Engineer: How does a nanobody grip a surface where hydrophobic strand residues lie among charged and amide side chains? The target is replication factor A protein 3 from Gymnopilus dilepis.

Target sequence: MSQVQSLEKSTRVNASMLPLFKGKMVRLTGKVVQVDKENGVFIVEASDGGQVAVLDNKNVTVKDPIVEVIGKVIEDNCISMATCVNMGCDLDLKLVNDVVNLIHDPRFFGKIF

Starting nanobody: QVQLVESGGGLVQAGGSLRLSCAASGRTSSIKLMGWFRQAPGKERDIVAAISISDGSPYYADSVKGRFTISRDNAKNTVYLQMNSLKPEDTAVYYCNAIFRGEDGRSLDTSWGQGTQVTVSS

Computed backbone of the complex, before any changes:
């Protein structure tokens, strides 16, 4: 129960926002640009174009070109993955980024989202 | 771009200790995170520990928490893995890893050492 609540409280972000969320749980959608399959690290290009390294400490298989990474920010560009959701190959990352920016816009934050 | 050299592996009896070192060279100011992974024969390489270069915050795999400690020196070019209370299941090749910003200033890249063997006898 508490682990599920923690994951549900994670904030959707893009790469530029990660420094503000150091030590916190986030959700980051991106396109997989490098998989080091033997080594448990992969690199994603987030919805704003910024690259993020993901430390995979779980046996979650990355199958799709686009994923949502849920995890703890451990460095400005690094996430320790708690879990990963495969998102297919057709998701419009520019639209995703527009939504992420809207969520964090002070004019709408806390009123709609 | 970033070169990594491990040292400190060897043969040790169960319950013993070893300290691994990893020295980084090259574009060391671009390094964001350094860590240790290990690979036993026939298995995939697993994360062991990592350390944030900006603030020194450590991360540990559950299997090593309380037994292993990752640290770095003040110059930020060398990381250490202190391995205490070693068990036969810790036997593996240990690889140093760095995640760093590429020369284009926008991409991330990874670098790996050649590995150092740790063997824990019962």

Analyst: It has to cover the nonpolar groups while finding partners for the polar ones it buries. Every structure here is computed, as is every verdict on binding; nothing is measured. Numbering runs sequentially along each chain, not by an antibody scheme.

Engineer: The first candidate is D109P, in the binder's CDR3, where the aspartate only grazes target Q34.

Analyst: It is predicted to be severely damaging, and no reliable binding geometry emerges. Proline restricts the backbone and lacks an amide hydrogen, which may distort the loop.

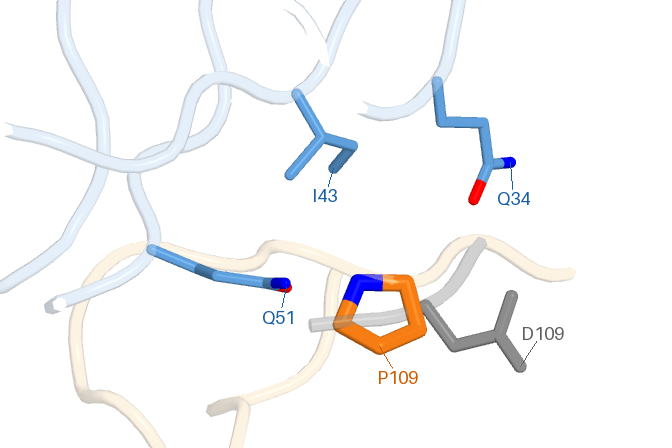
D109P laid onto the earlier pose near target Q34, I43 and Q51, with the old side chain gray, the new one orange and target residues blue. Dashes in these pictures mark polar contacts in a single prediction; some don't hold up in repeat predictions, and the text doesn't count them.

Engineer: What about K32H in CDR1? The lysine brushes target E75 and N77.

Analyst: The modelled interaction gets stronger, making this the current lead. Histidine rests against N77 and hydrogen-bonds to it; a compact ring probably settles there more readily than a flexible lysine.

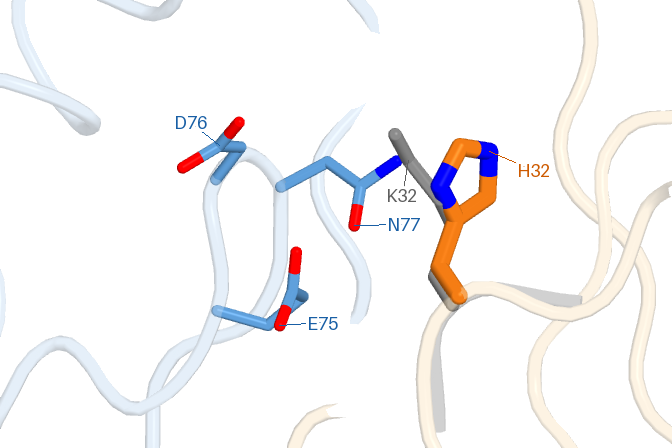
K32H beside target E75, D76 and N77.

Engineer: And I99V? This CDR3 isoleucine lies against target A53 and C78.

Analyst: It underperforms badly in silico. Valine keeps both contacts, but binder F37 loses target L55 and binder E44 loses target N59. One carbon less may loosen the surrounding fit.

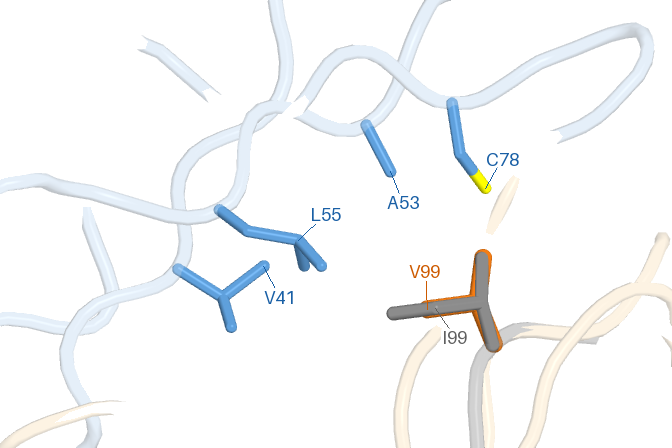
I99V among target V41, A53, L55 and C78.

Engineer: R106Y changes a CDR3 arginine that hardly reaches target Q51.

Analyst: That candidate is far less likely to bind, by the model. It has no dependable placement, and so faint an original contact doesn't explain why.

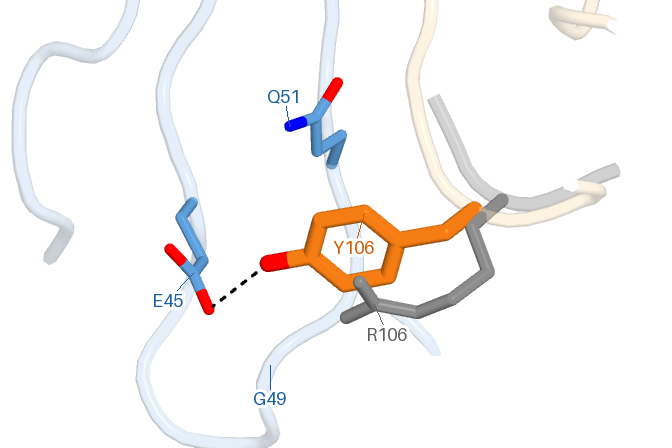
R106Y near target E45, G49 and Q51.

Engineer: T110Y is also in CDR3, where threonine touches target V41.

Analyst: This is predicted to stabilize the complex and joins K32H in the current lead. Tyrosine spreads over target Q34, D36, V41 and I43 and hydrogen-bonds to Q34. A ring with a polar tip seems to suit this mixed patch, even though binder H32 loses its hydrogen bond to N77.

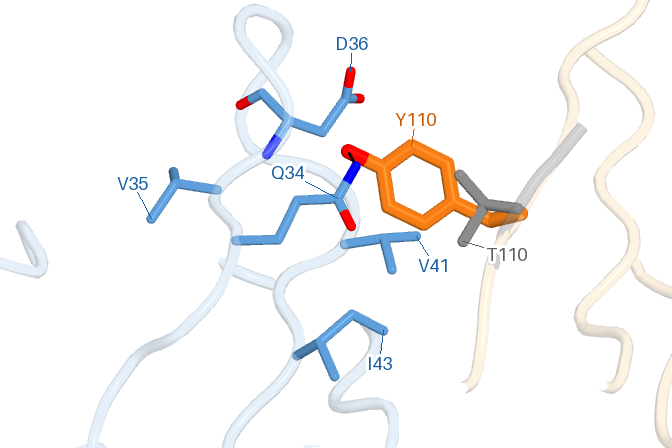
T110Y with target Q34, V35, D36, V41 and I43.

Engineer: How does Y59H fare? In the current lead, this CDR2 tyrosine contacts target I74 and S80, hydrogen-bonding to the latter.

Analyst: It outperforms in silico and is carried forward. Histidine retains those interactions, while binder I99 gains target V41. A smaller side chain may let the surfaces seat better.

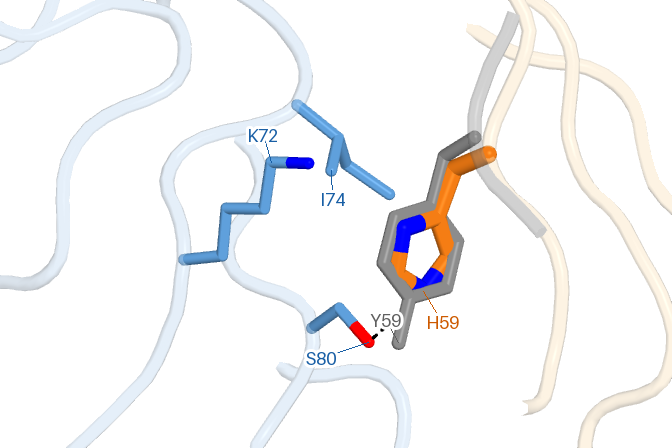
Y59H beside target K72, I74 and S80.

Engineer: Take S52M, also in CDR2. The serine hydrogen-bonds to target K22 and E75.

Analyst: The modelled interaction gets much weaker, with no trustworthy arrangement of the chains. Methionine is longer and lacks the hydroxyl, so it probably cannot satisfy those charged groups.

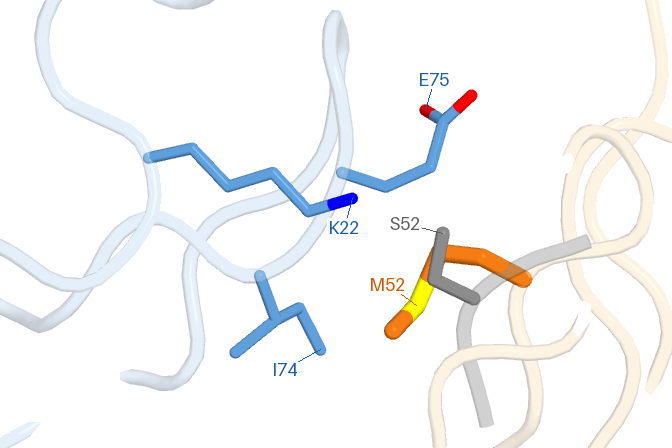
S52M near target K22, I74 and E75.

Engineer: L33N alters the CDR1 leucine that covers target L55, I74 and C78.

Analyst: The substitution is predicted to destabilize the complex greatly. Asparagine keeps only C78. Binder S52 loses its hydrogen bond to K22, and binder S54 those to K22 and E75. An amide likely suits this hydrophobic patch poorly, unsettling CDR2 as well.

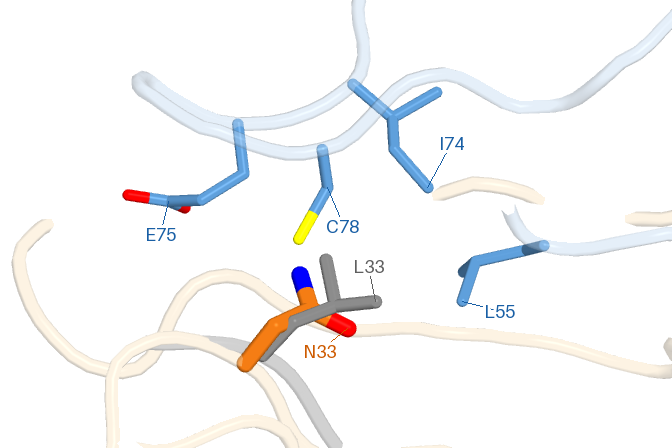
L33N among target L55, I74, E75 and C78.

Engineer: What of N97H, where the CDR3 asparagine just skims target V41?

Analyst: It is less likely to bind, by the model. Histidine grazes target L55 instead, while binder I99 loses V41 and binder W112 loses target G40. The ring may crowd its neighbours.

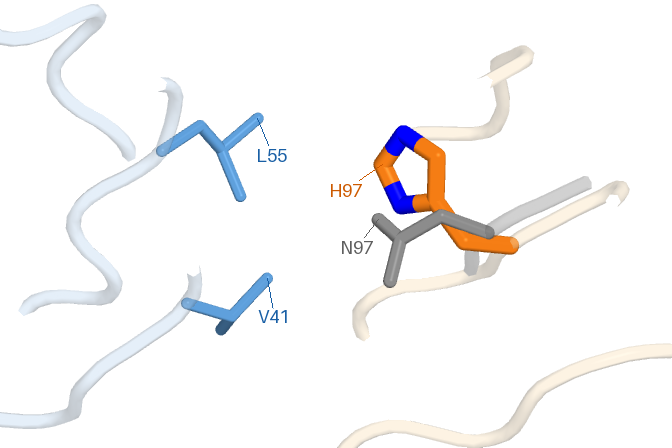
N97H near target V41 and L55.

Engineer: H59N replaces the binder histidine that meets target I74 and hydrogen-bonds to S80.

Analyst: It is predicted to be tolerated, with no clear change, so the current lead keeps histidine. Asparagine still touches I74 and hydrogen-bonds to target K72 instead. Apparently one polar partner can stand in for another here.

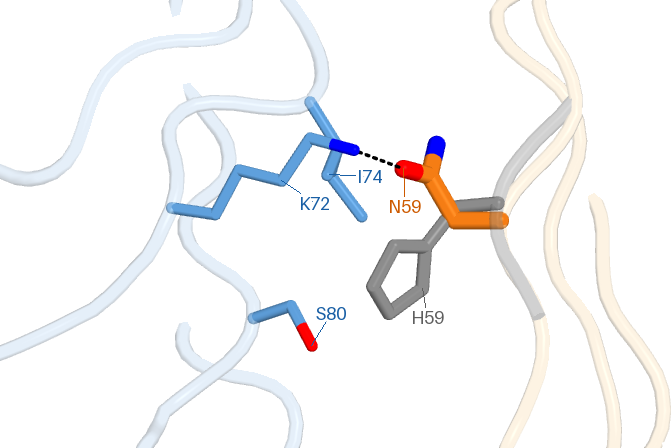
H59N beside target K72, I74 and S80.

Engineer: S52R returns to the binder serine bonded to target K22 and E75.

Analyst: The modelled interaction gets weaker. Arginine touches both, but brings positive charge close to K22, and binder S54 loses its hydrogen bonds to that pair. Binder H32 gains one to E75, yet bulk and repulsion probably outweigh it.

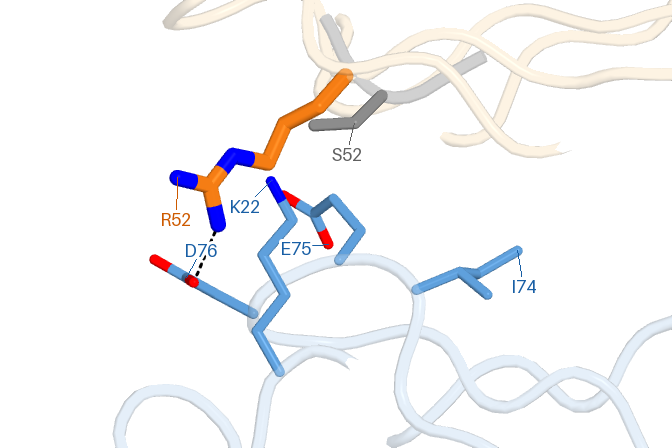
S52R with target K22, I74, E75 and D76.

Engineer: And S52D, at that same serine between target K22 and E75?

Analyst: It is predicted to be highly damaging. The nanobody adopts a different pose, in which the aspartate has no consistent target contact. Repulsion from E75 is plausible: either charge faces a like charge here, whereas a hydroxyl can serve both partners.

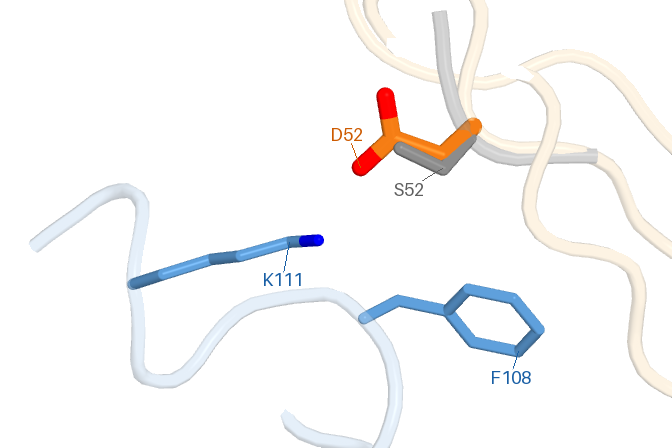
S52D near target F108 and K111, with the old binder laid onto the new pose.

Engineer: Consider I99L. The binder's isoleucine now contacts target V41, A53, L55 and C78.

Analyst: This candidate is much less likely to bind, by the model. Leucine retains only A53 and C78. Binder L33 loses L55, binder L108 loses target I43, and binder Y110 loses its hydrogen bond to the target's D36 backbone. The volume is the same, so branching likely matters.

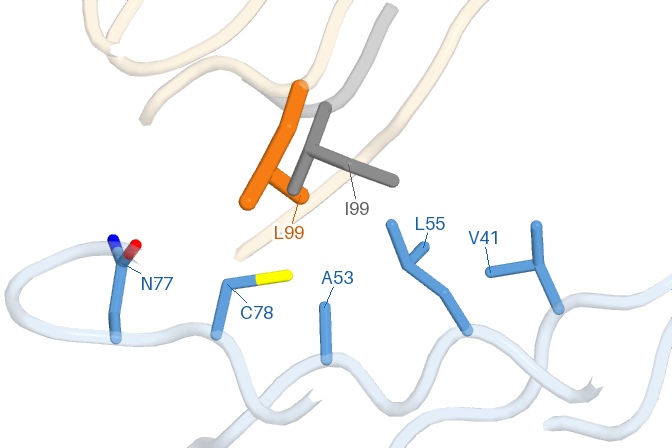
I99L among target V41, A53, L55, N77 and C78.

Engineer: What does I99Y do against that same patch of target V41, A53, L55 and C78?

Analyst: It underperforms by a wide margin in silico, and the model finds no convincing complex. Tyrosine is probably too large for the space.

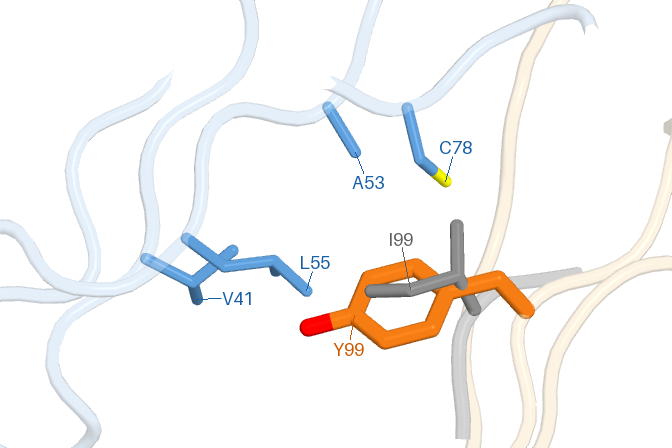
I99Y near target V41, A53, L55 and C78.

Engineer: L33F swaps the binder leucine lying on target L55, I74 and C78.

Analyst: It is predicted to destabilize the complex sharply. Phenylalanine keeps those contacts and adds target E75, but binder S52 and S54 lose their hydrogen bonds to K22, and I99 loses V41. The ring may displace its neighbours; given the asparagine result, size and hydrophobicity both seem important.

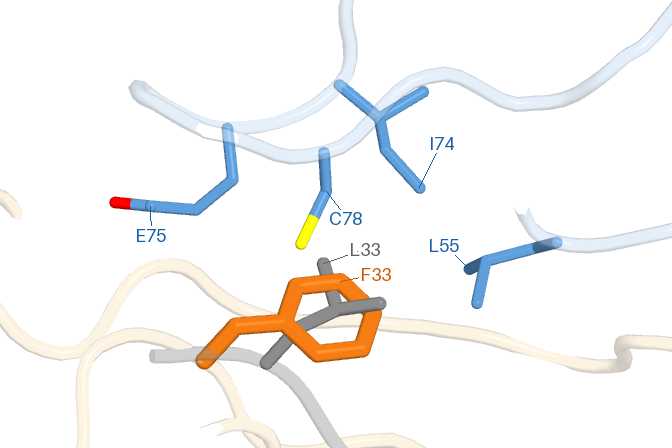
L33F with target L55, I74, E75 and C78.

Engineer: How about R101Q, at a CDR3 arginine in faint contact with target N77?

Analyst: The modelled interaction is essentially unchanged, and arginine stays. Glutamine is equally peripheral to N77, suggesting that the charge contributes little.

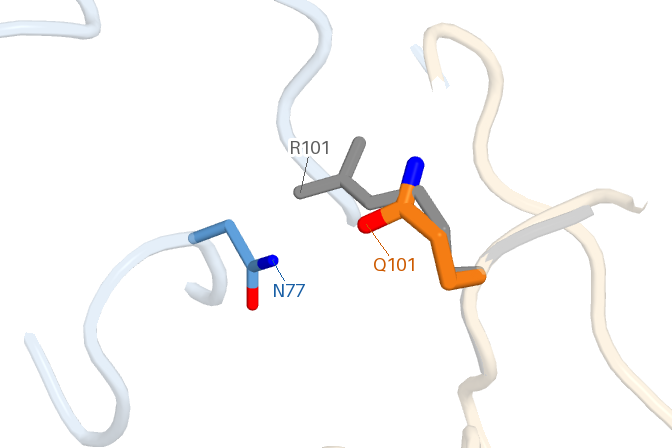
R101Q beside target N77.

Engineer: I99T again changes the binder isoleucine over target V41, A53, L55 and C78.

Analyst: The modelled interaction gets far weaker. Threonine reaches only C78, and binder Y110 loses its hydrogen bond to target Q34. It branches like isoleucine, but is likely too short and polar.

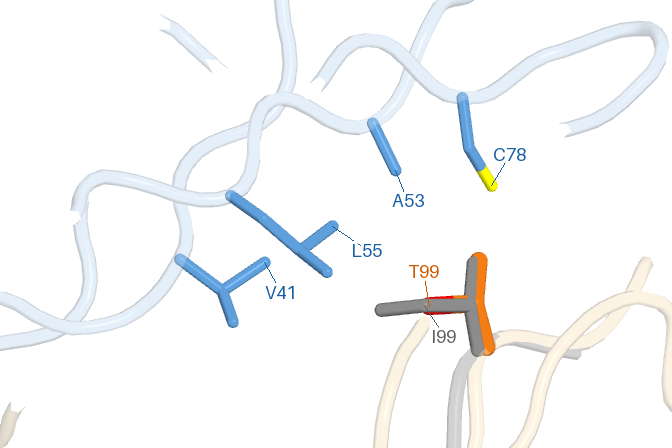
I99T among target V41, A53, L55 and C78.

Engineer: Which design comes out best overall?

Analyst: The one carrying K32H+Y59H+T110Y. It is far more likely to bind than the start, by the model, and its interface is predicted with confidence.

Final nanobody: QVQLVESGGGLVQAGGSLRLSCAASGRTSSIHLMGWFRQAPGKERDIVAAISISDGSPHYADSVKGRFTISRDNAKNTVYLQMNSLKPEDTAVYYCNAIFRGEDGRSLDYSWGQGTQVTVSS

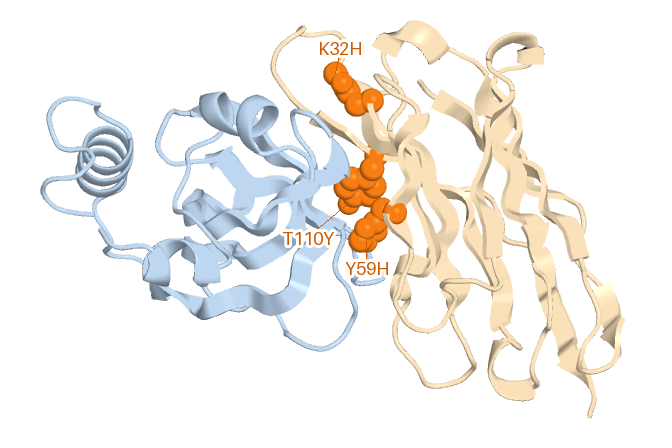
The whole final complex, with the target pale blue, the binder pale orange and side chains that differ from the start as orange spheres.

Engineer: So what does this target want from a binder?

Analyst: The predictions favor a closely fitted aliphatic centre: binder I99 on target V41, A53, L55 and C78, and binder L33 on target L55, I74 and C78. Every replacement tried at either position is predicted to be very damaging. Beside them, the model prefers a small, neutral hydroxyl at binder position 52, bridging target K22 and E75.

Around that centre, it favors tyrosine at binder position 110 over target Q34, D36, V41 and I43, histidine at 32 against target N77, and histidine or asparagine at 59 beside target I74. Binder S54, D55, L108, F37 and W112 also make contacts, though no substitution tests them.

Binder position 101 accepts arginine or glutamine. The predictions argue against charge or bulk at 52, histidine at 97, tyrosine at 106 and proline at 109, even though those last positions scarcely touch the target.